Student: How does a small helical binder grip a surface where alanine, valine and leucine lie among glutamates and glutamines? It has to cover the greasy patches while accommodating their polar neighbors. The target is a DUF982 domain-containing protein from Ensifer.

Target sequence: MIYTELIWSTPLHINLPNGKEHTVSSVNEAFALVQDGWPRIDGEQYRQCCLTCRAALNGRAPAAVAREHFIAACLEAGAKLSALSPVPPRVTDGTAFSSQHK

Starting minibinder: MSEREYSRQEAKALLGAFRFIIKNEGSKRERRAHKRSYRKILALYKAGDYQGFNRIVEEHARQ

This is the structural model for those sequences.
């Protein structure tokens, strides 16, 4: 099954221990983060996150389940999380984020 | 594999992730929401009913 949308209805905003921030909206984005330079790769929640994200991308697990495993992996790695709606631009003219989905 | 055959091992891992989140999440709101969902998932696990997990997690994520 093409993993249509694998997009979470509520994105996660995370602050990694190195100070970098990410807004993660999909299983694909979460998987990319955990595969490249993840702060802690020896933890059980990291392992489950990698397995579950891969399963979801192959159509074998729901995206929402992968989201929960990603949250656990983030906490294990020392990241800070919030679930939030999109943050509007403060001073820029607000380049309208494209509604090119659908 | 169909959505009906969510394995016992996968169910245990999900319960483990929820316990970890509850223990480590600093937000009172998020911790409380995870506790509510954890109780529902645990009940399904104890009954051997793995079919309702996805719905509970999706409901949780929409909060």
């Amino acid at each position: 099954m093409i993993y249509t949308e694998l997009i979470w209805s509520t994105p996660l905003h995370i602050n990694l221990p190195n100070g970098k921030e990410h807004t993660v909206s999909s299983v694909n984005e979460a998987f990319a983060l955990v595969q490249d330079g993840w702060p802690r790769i020896d933890g059980e929640q990291y392992r489950q996150c990698c397995l579950t994200c891969r399963a979801a991308l192959n159509g074998r697990a729901p995206a929402a389940v992968a989201r929960e495993h990603f949250i656990a992996a983030c906490l294990e790695a020392g990241a800070k999380l919030s679930a939030l709606s999109p943050v509007p631009p403060r001073v820029t003219d607000g380049t309208a984020f494209s509604s090119q989905h659908k | 594999m169909s959505e009906r055959e969510y394995s016992r091992q996968e169910a245990k891992a999900l319960l483990g992730a929820f316990r970890f989140i509850i223990k480590n999440e600093g937000s009172k709101r998020e911790r409380r929401a995870h506790k509510r969902s954890y109780r529902k998932i645990l009940a399904l696990y104890k009954a051997g009913d793995y079919q309702g997990f996805n719905r509970i997690v999706e409901e949780h994520a929409r909060q």

Tutor: All structures and binding effects here are computed predictions, not experimental measurements. At the start, the binder's first helix lays Phe20 against target Gln45, Leu75 and Glu76, and Ile21 against target Ile71, Ala72 and Leu75. Its second helix hydrogen-bonds to target Glu68, and its third covers target Pro62, Ala64 and Val65.

Student: How would binding shift if the binder took on Glu58Gln?

Tutor: It is predicted to weaken greatly. Glu58, on the third helix, grazes target Ala64, whereas glutamine makes no lasting contact and the binder sits differently. So faint a contact doesn't explain so large a loss.

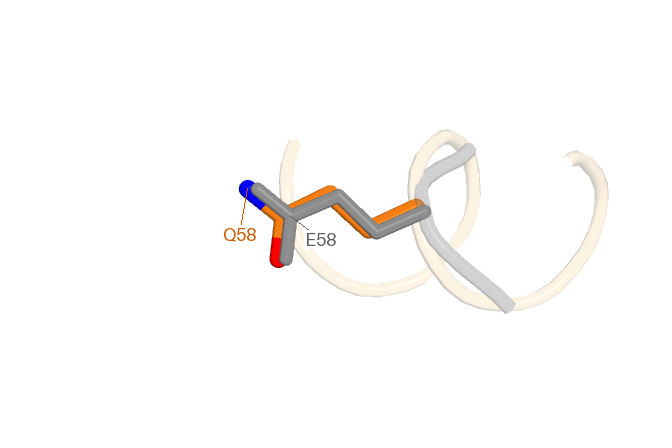
Glu58Gln, with the old binder overlaid on the new pose, the old side chain gray and the new orange; target residues, blue elsewhere, are too distant to appear. These views use one predicted model apiece and draw its polar contacts as dashes; the description keeps to bonds found in a majority of the models.

Student: What does Phe20Asp do to affinity?

Tutor: It lowers predicted affinity sharply. The ring rests on target Leu75 and against Gln45 and Glu76, and with aspartate no reliable pose emerges. Presumably a short acid covers little of that surface and is repelled by Glu76.

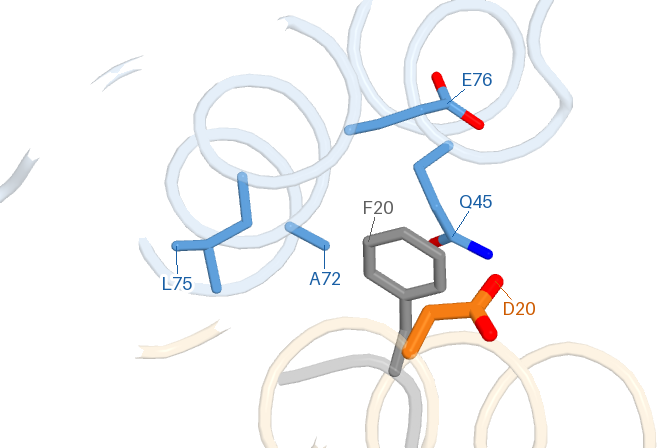
Phe20Asp overlaid on the earlier pose, with target Gln45, Ala72, Leu75 and Glu76.

Student: What's the verdict on Phe20Asn?

Tutor: Very unfavorable: much weaker predicted binding. Again the ring's contacts give way to an uncertain placement. Asparagine is neutral, so losing the large hydrophobic ring seems damaging even without added charge.

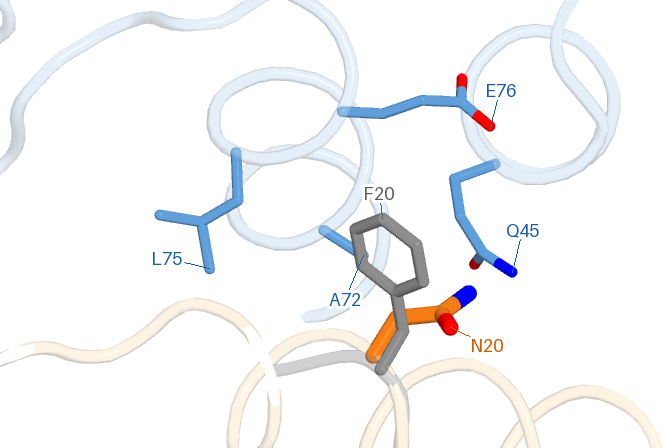
Phe20Asn overlaid on the earlier pose, with target Gln45, Ala72, Leu75 and Glu76.

Student: Any binding penalty from Glu58Val?

Tutor: None; it's a predicted bonus, and this mutant becomes the baseline. Valine only brushes target Ala64, as glutamate does. A nonpolar group may be more comfortable near that methyl side chain, though no new contact accounts for the gain.

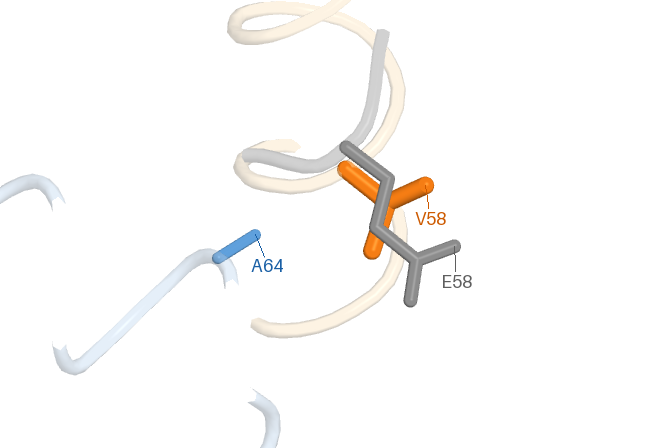
Glu58Val beside target Ala64.

Student: How would you describe the impact of Ala13Val?

Tutor: Strongly negative, in the prediction. Either residue at this first-helix position leans on target Gln48, but with valine the binder shifts. There may be too little room for a branched side chain.

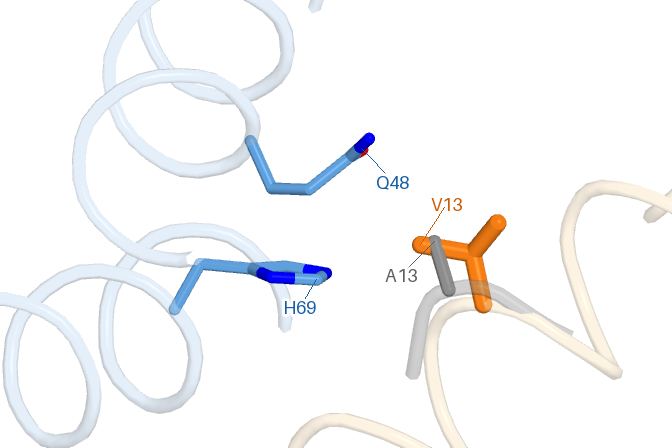
Ala13Val with target Gln48 and His69.

Student: How would binding shift with Gly16Gln?

Tutor: It is expected to weaken. Glycine, on the first helix, skims target Gln45, and glutamine skims both Glu44 and Gln45. The longer polar chain gains no firm packing, but why it costs anything is unclear.

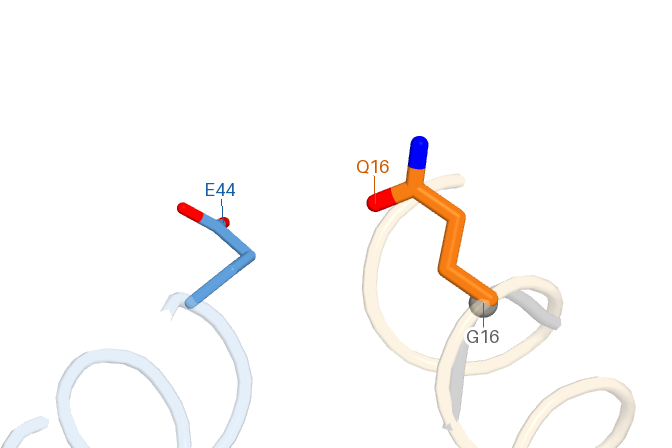
Gly16Gln beside target Glu44.

Student: What does Phe18Tyr + Val57Met do to affinity?

Tutor: It lowers computed affinity. Tyr18, on the first helix, keeps the ring's contact with target Glu68. Met57, on the third, retains target Ala64 and Val65 and reaches Pro62, which binder Asn54 loses. Either the added hydroxyl or the longer chain could be responsible.

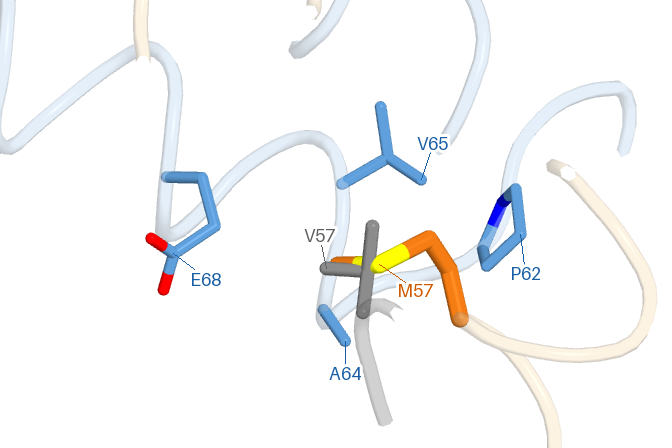
Val57Met with target Pro62, Ala64, Val65 and Glu68.

Student: What's the verdict on Glu30Ala + His34Tyr?

Tutor: Favorable: stronger predicted binding, so both second-helix mutations join the baseline. Position 30 has no persistent target contact either way. Tyr34 hydrogen-bonds to target Glu68 as histidine does, and also lies against it. That plausibly suits glutamate, which has a hydrocarbon stem and a charged tip, but neither mutation is tested alone.

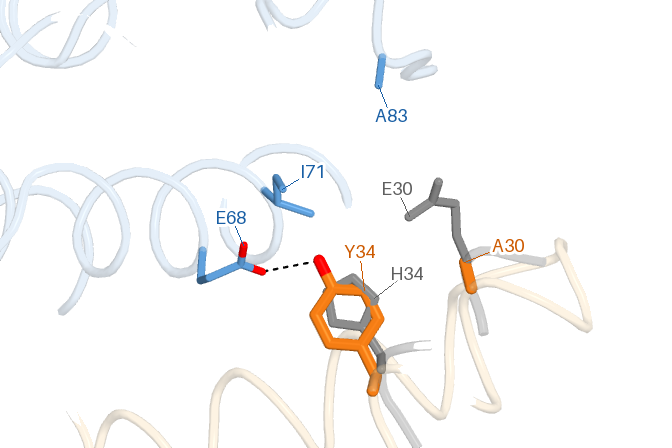
His34Tyr and Glu30Ala with target Glu68, Ile71 and Ala83.

Student: Any penalty from Phe20His + Arg62Ile?

Tutor: Yes, a heavy predicted one, with no dependable pose. Arg62, on the third helix, has no stable target contact to lose, whereas Phe20 covers the patch around target Leu75. The smaller, more polar ring is the likelier cause, though the pairing leaves that open.

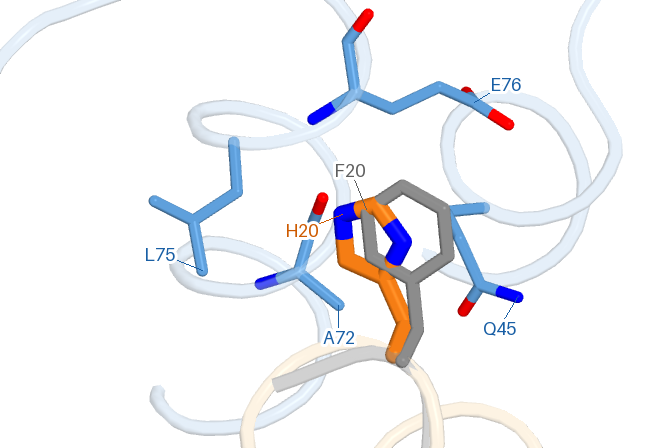
Phe20His overlaid on the earlier pose, with target Gln45, Ala72, Leu75 and Glu76.

Student: How would you describe the impact of Ala17Val + Asn54Phe?

Tutor: Negligible, as modelled, so the baseline stays. Binder position 17 goes from glancing contacts to packing against target Glu68 and His69, while position 54 trades target Pro62 for Val65. Binder Leu14, Val58 and Ala61 gain packing, but Ala13 and Val57 lose theirs, so the changes may cancel.

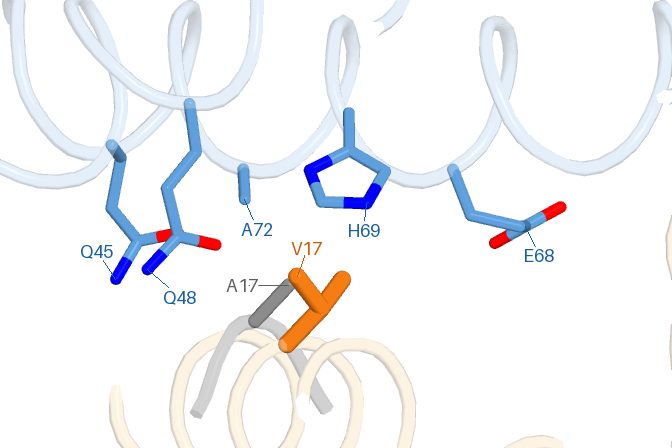
Ala17Val with target Gln45, Gln48, Glu68, His69 and Ala72.

Student: How would binding shift with Ala61Trp?

Tutor: It is predicted to weaken. Alanine, near the end of the third helix, just grazes target Ala64. Tryptophan meets target Arg67, Glu68, Leu84, Ser85 and Pro86 and hydrogen-bonds to Glu68. However, the binder moves and its Val57 leaves target Val65, so the new contacts may come at the expense of overall fit.

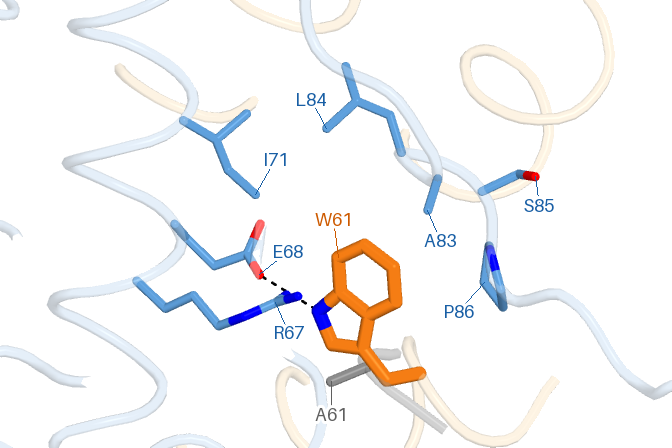
Ala61Trp, the old binder overlaid on the new pose, with target Arg67, Glu68, Leu84, Ser85 and Pro86.

Student: What does Asn54Tyr + His60Tyr do to affinity?

Tutor: It lowers modelled affinity greatly. On the third helix, position 54 moves from target Pro62 to Val65, and position 60 exchanges a light touch on target Glu68 for packing against Pro89. Binder Leu14 and Glu25 gain contacts too, but the pose shifts, perhaps to accommodate the larger side chains.

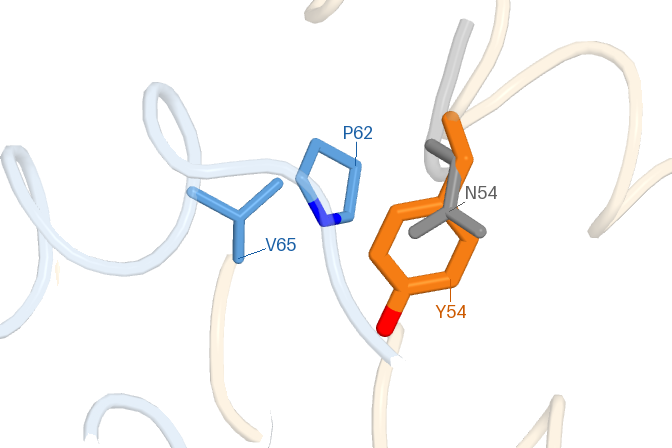
Asn54Tyr with target Pro62 and Val65.

Student: What's the verdict on Ala61Tyr?

Tutor: Very unfavorable: far weaker predicted binding. In place of alanine's slight contact with target Ala64, tyrosine lies against target Arg67 and hydrogen-bonds to Ser9 and the backbone of Ser9 and Thr10. The binder shifts, as with tryptophan, suggesting that a bulky ring here disturbs its seating.

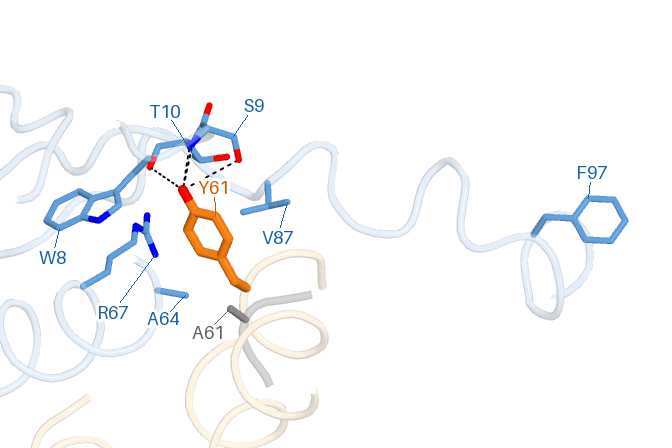
Ala61Tyr with target residues including Ser9, Thr10, Ala64 and Arg67.

Student: Any penalty from Glu10Leu?

Tutor: None; predicted binding improves, and Leu10 enters the baseline. Glutamate, on the first helix, hardly reaches target Arg60, while leucine settles against target Ala61, plausibly a better nonpolar match. Binder Tyr6 gains a hydrogen bond to the target's Arg60 backbone, and binder Leu14 and Phe53 meet target Glu68 and Val65, respectively. Binder Ala13 and Asn54 give up their packing.

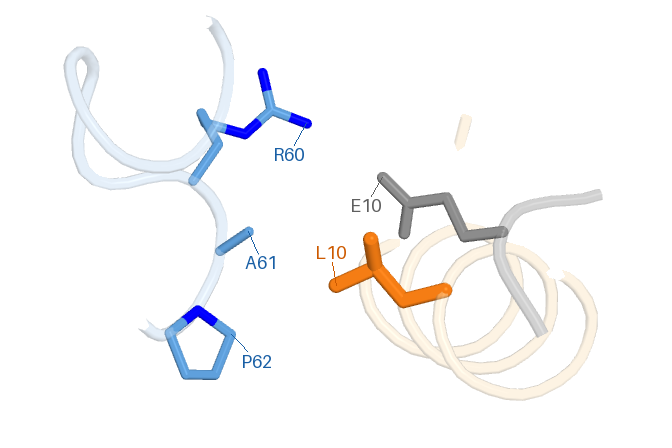
Glu10Leu with target Arg60, Ala61 and Pro62.

Student: How would you describe the impact of Phe18Ile?

Tutor: Strongly negative, by prediction. Phenylalanine lies against target Glu68, whereas isoleucine holds no steady contact and the binder shifts. Binder Leu14 and Tyr34 pick up contacts, apparently without compensating. Hydrophobicity alone seems insufficient here.

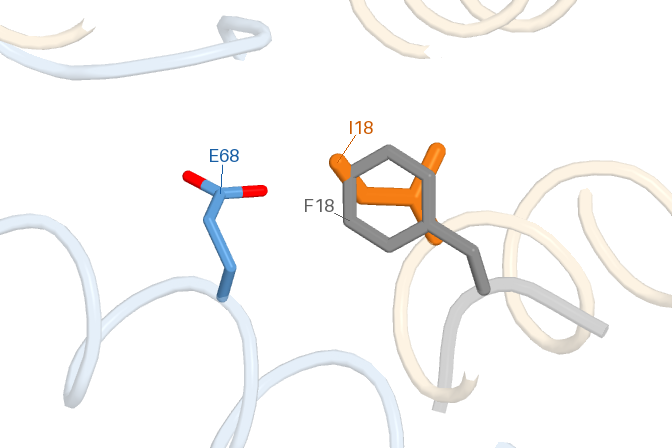
Phe18Ile beside target Glu68.

Student: How would binding shift with Phe20Tyr + Phe53Leu?

Tutor: It is expected to weaken greatly. Tyr20 keeps the ring's contacts with target Gln45, Ala72, Leu75 and Glu76, but Leu53, on the third helix, loses target Val65. The binder shifts, making some new contacts while its Val57 leaves target Ala64. A loosened third helix could explain the loss, but the hydroxyl can't be excluded.

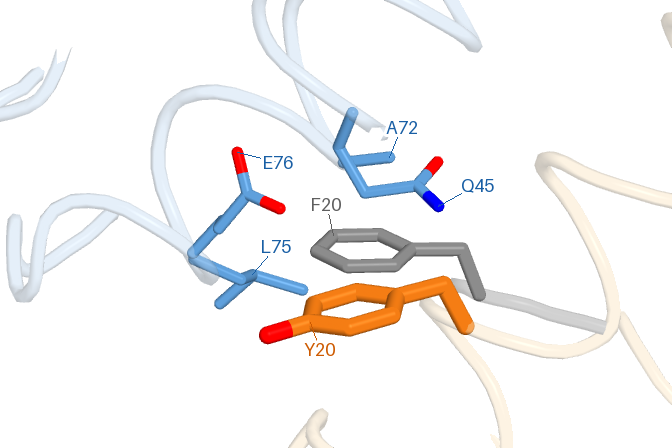
Phe20Tyr, the old binder overlaid on the new pose, with target Gln45, Ala72, Leu75 and Glu76.

Student: What does Phe18Met do to affinity?

Tutor: It lowers predicted affinity steeply. Methionine loses the ring's contact with target Glu68, and in the shifted pose binder Phe53 and Val57 lose contacts while Ala13 and Ile21 gain some. Together with isoleucine, this suggests that position 18 needs a flat aromatic face.

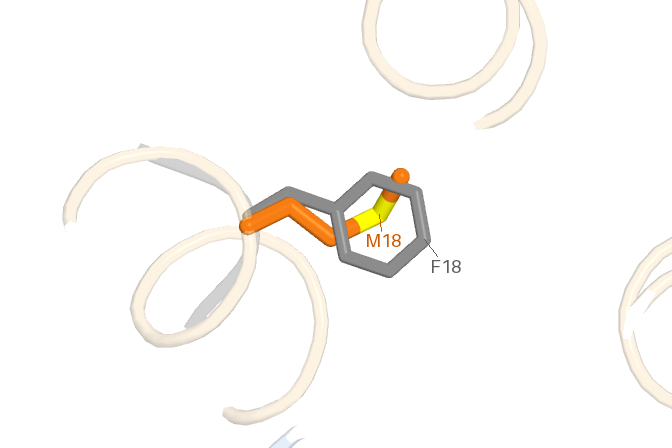
Phe18Met, the old binder overlaid on the new pose, with no target residue near enough to draw.

Student: What's the verdict on Tyr6Arg + Phe20Gln?

Tutor: Very unfavorable: much weaker computed binding and no trustworthy pose. Tyr6 rests on target Arg60 and bonds to its backbone, so arginine could bring like charges together. Glutamine removes the ring covering target Leu75. Their shares of the loss can't be separated.

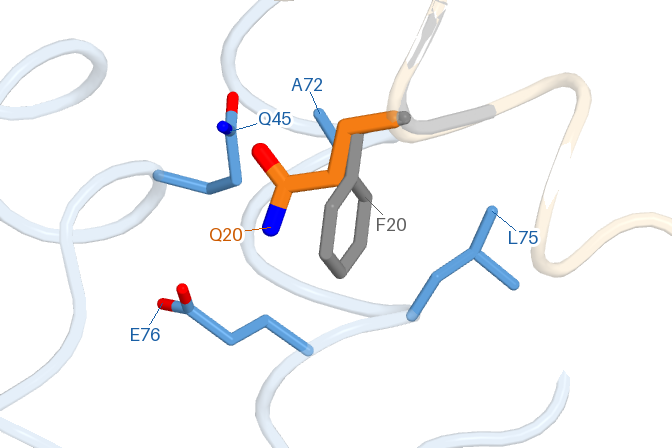
Phe20Gln overlaid on the earlier pose, with target Gln45, Ala72, Leu75 and Glu76.

Student: Any penalty from Val58Met?

Tutor: None predicted, and no bonus either, so valine stays. Both side chains only brush target Ala64, which suggests that this peripheral position accepts nonpolar groups of different shapes.

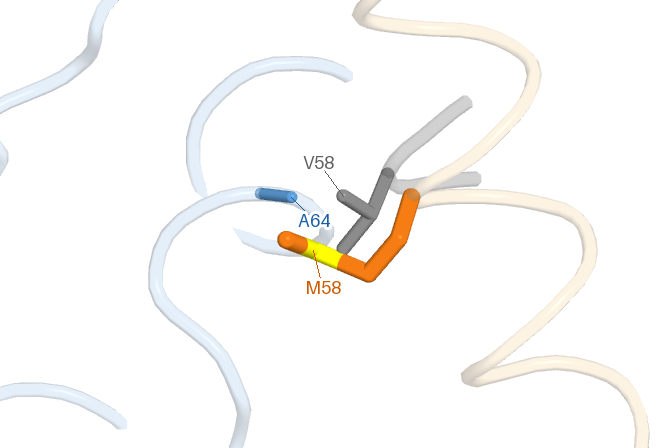
Val58Met beside target Ala64.

Student: Which design comes out best overall?

Tutor: The one carrying Glu10Leu + Glu30Ala + His34Tyr + Glu58Val. It is predicted to bind far better than the start, with a confidently modelled interface.

Its sequence: MSEREYSRQLAKALLGAFRFIIKNEGSKRARRAYKRSYRKILALYKAGDYQGFNRIVVEHARQ

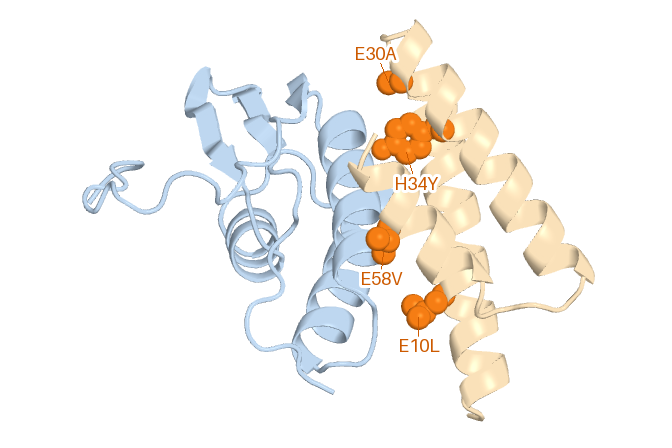
The final complex, with the target pale blue, the binder pale orange and side chains that differ from the start as orange spheres.

Student: So what does this target want from a binder?

Tutor: The predictions favor hydrophobic cover around target Ala72 and Leu75, supplied by binder Phe20 and Ile21, with Asn24 alongside. At target Glu68 they favor aromatic packing with a hydrogen bond, from binder Phe18 and Tyr34, with Leu14 also in contact, although Tyr34 is only assessed together with Ala30. Binder Tyr6 and a nonpolar Leu10 hold the target's Arg60 and Ala61 loop. Binder Phe53 and Val57 cover the patch at target Ala64 and Val65, with valine or methionine at binder position 58.

They disfavor small or polar replacements for binder Phe20, aliphatic ones for Phe18, glutamine at 16 or 58, valine at 13 and large rings at 61. Extra contacts from a bulky side chain appear to be worth little if the binder has to move to make them.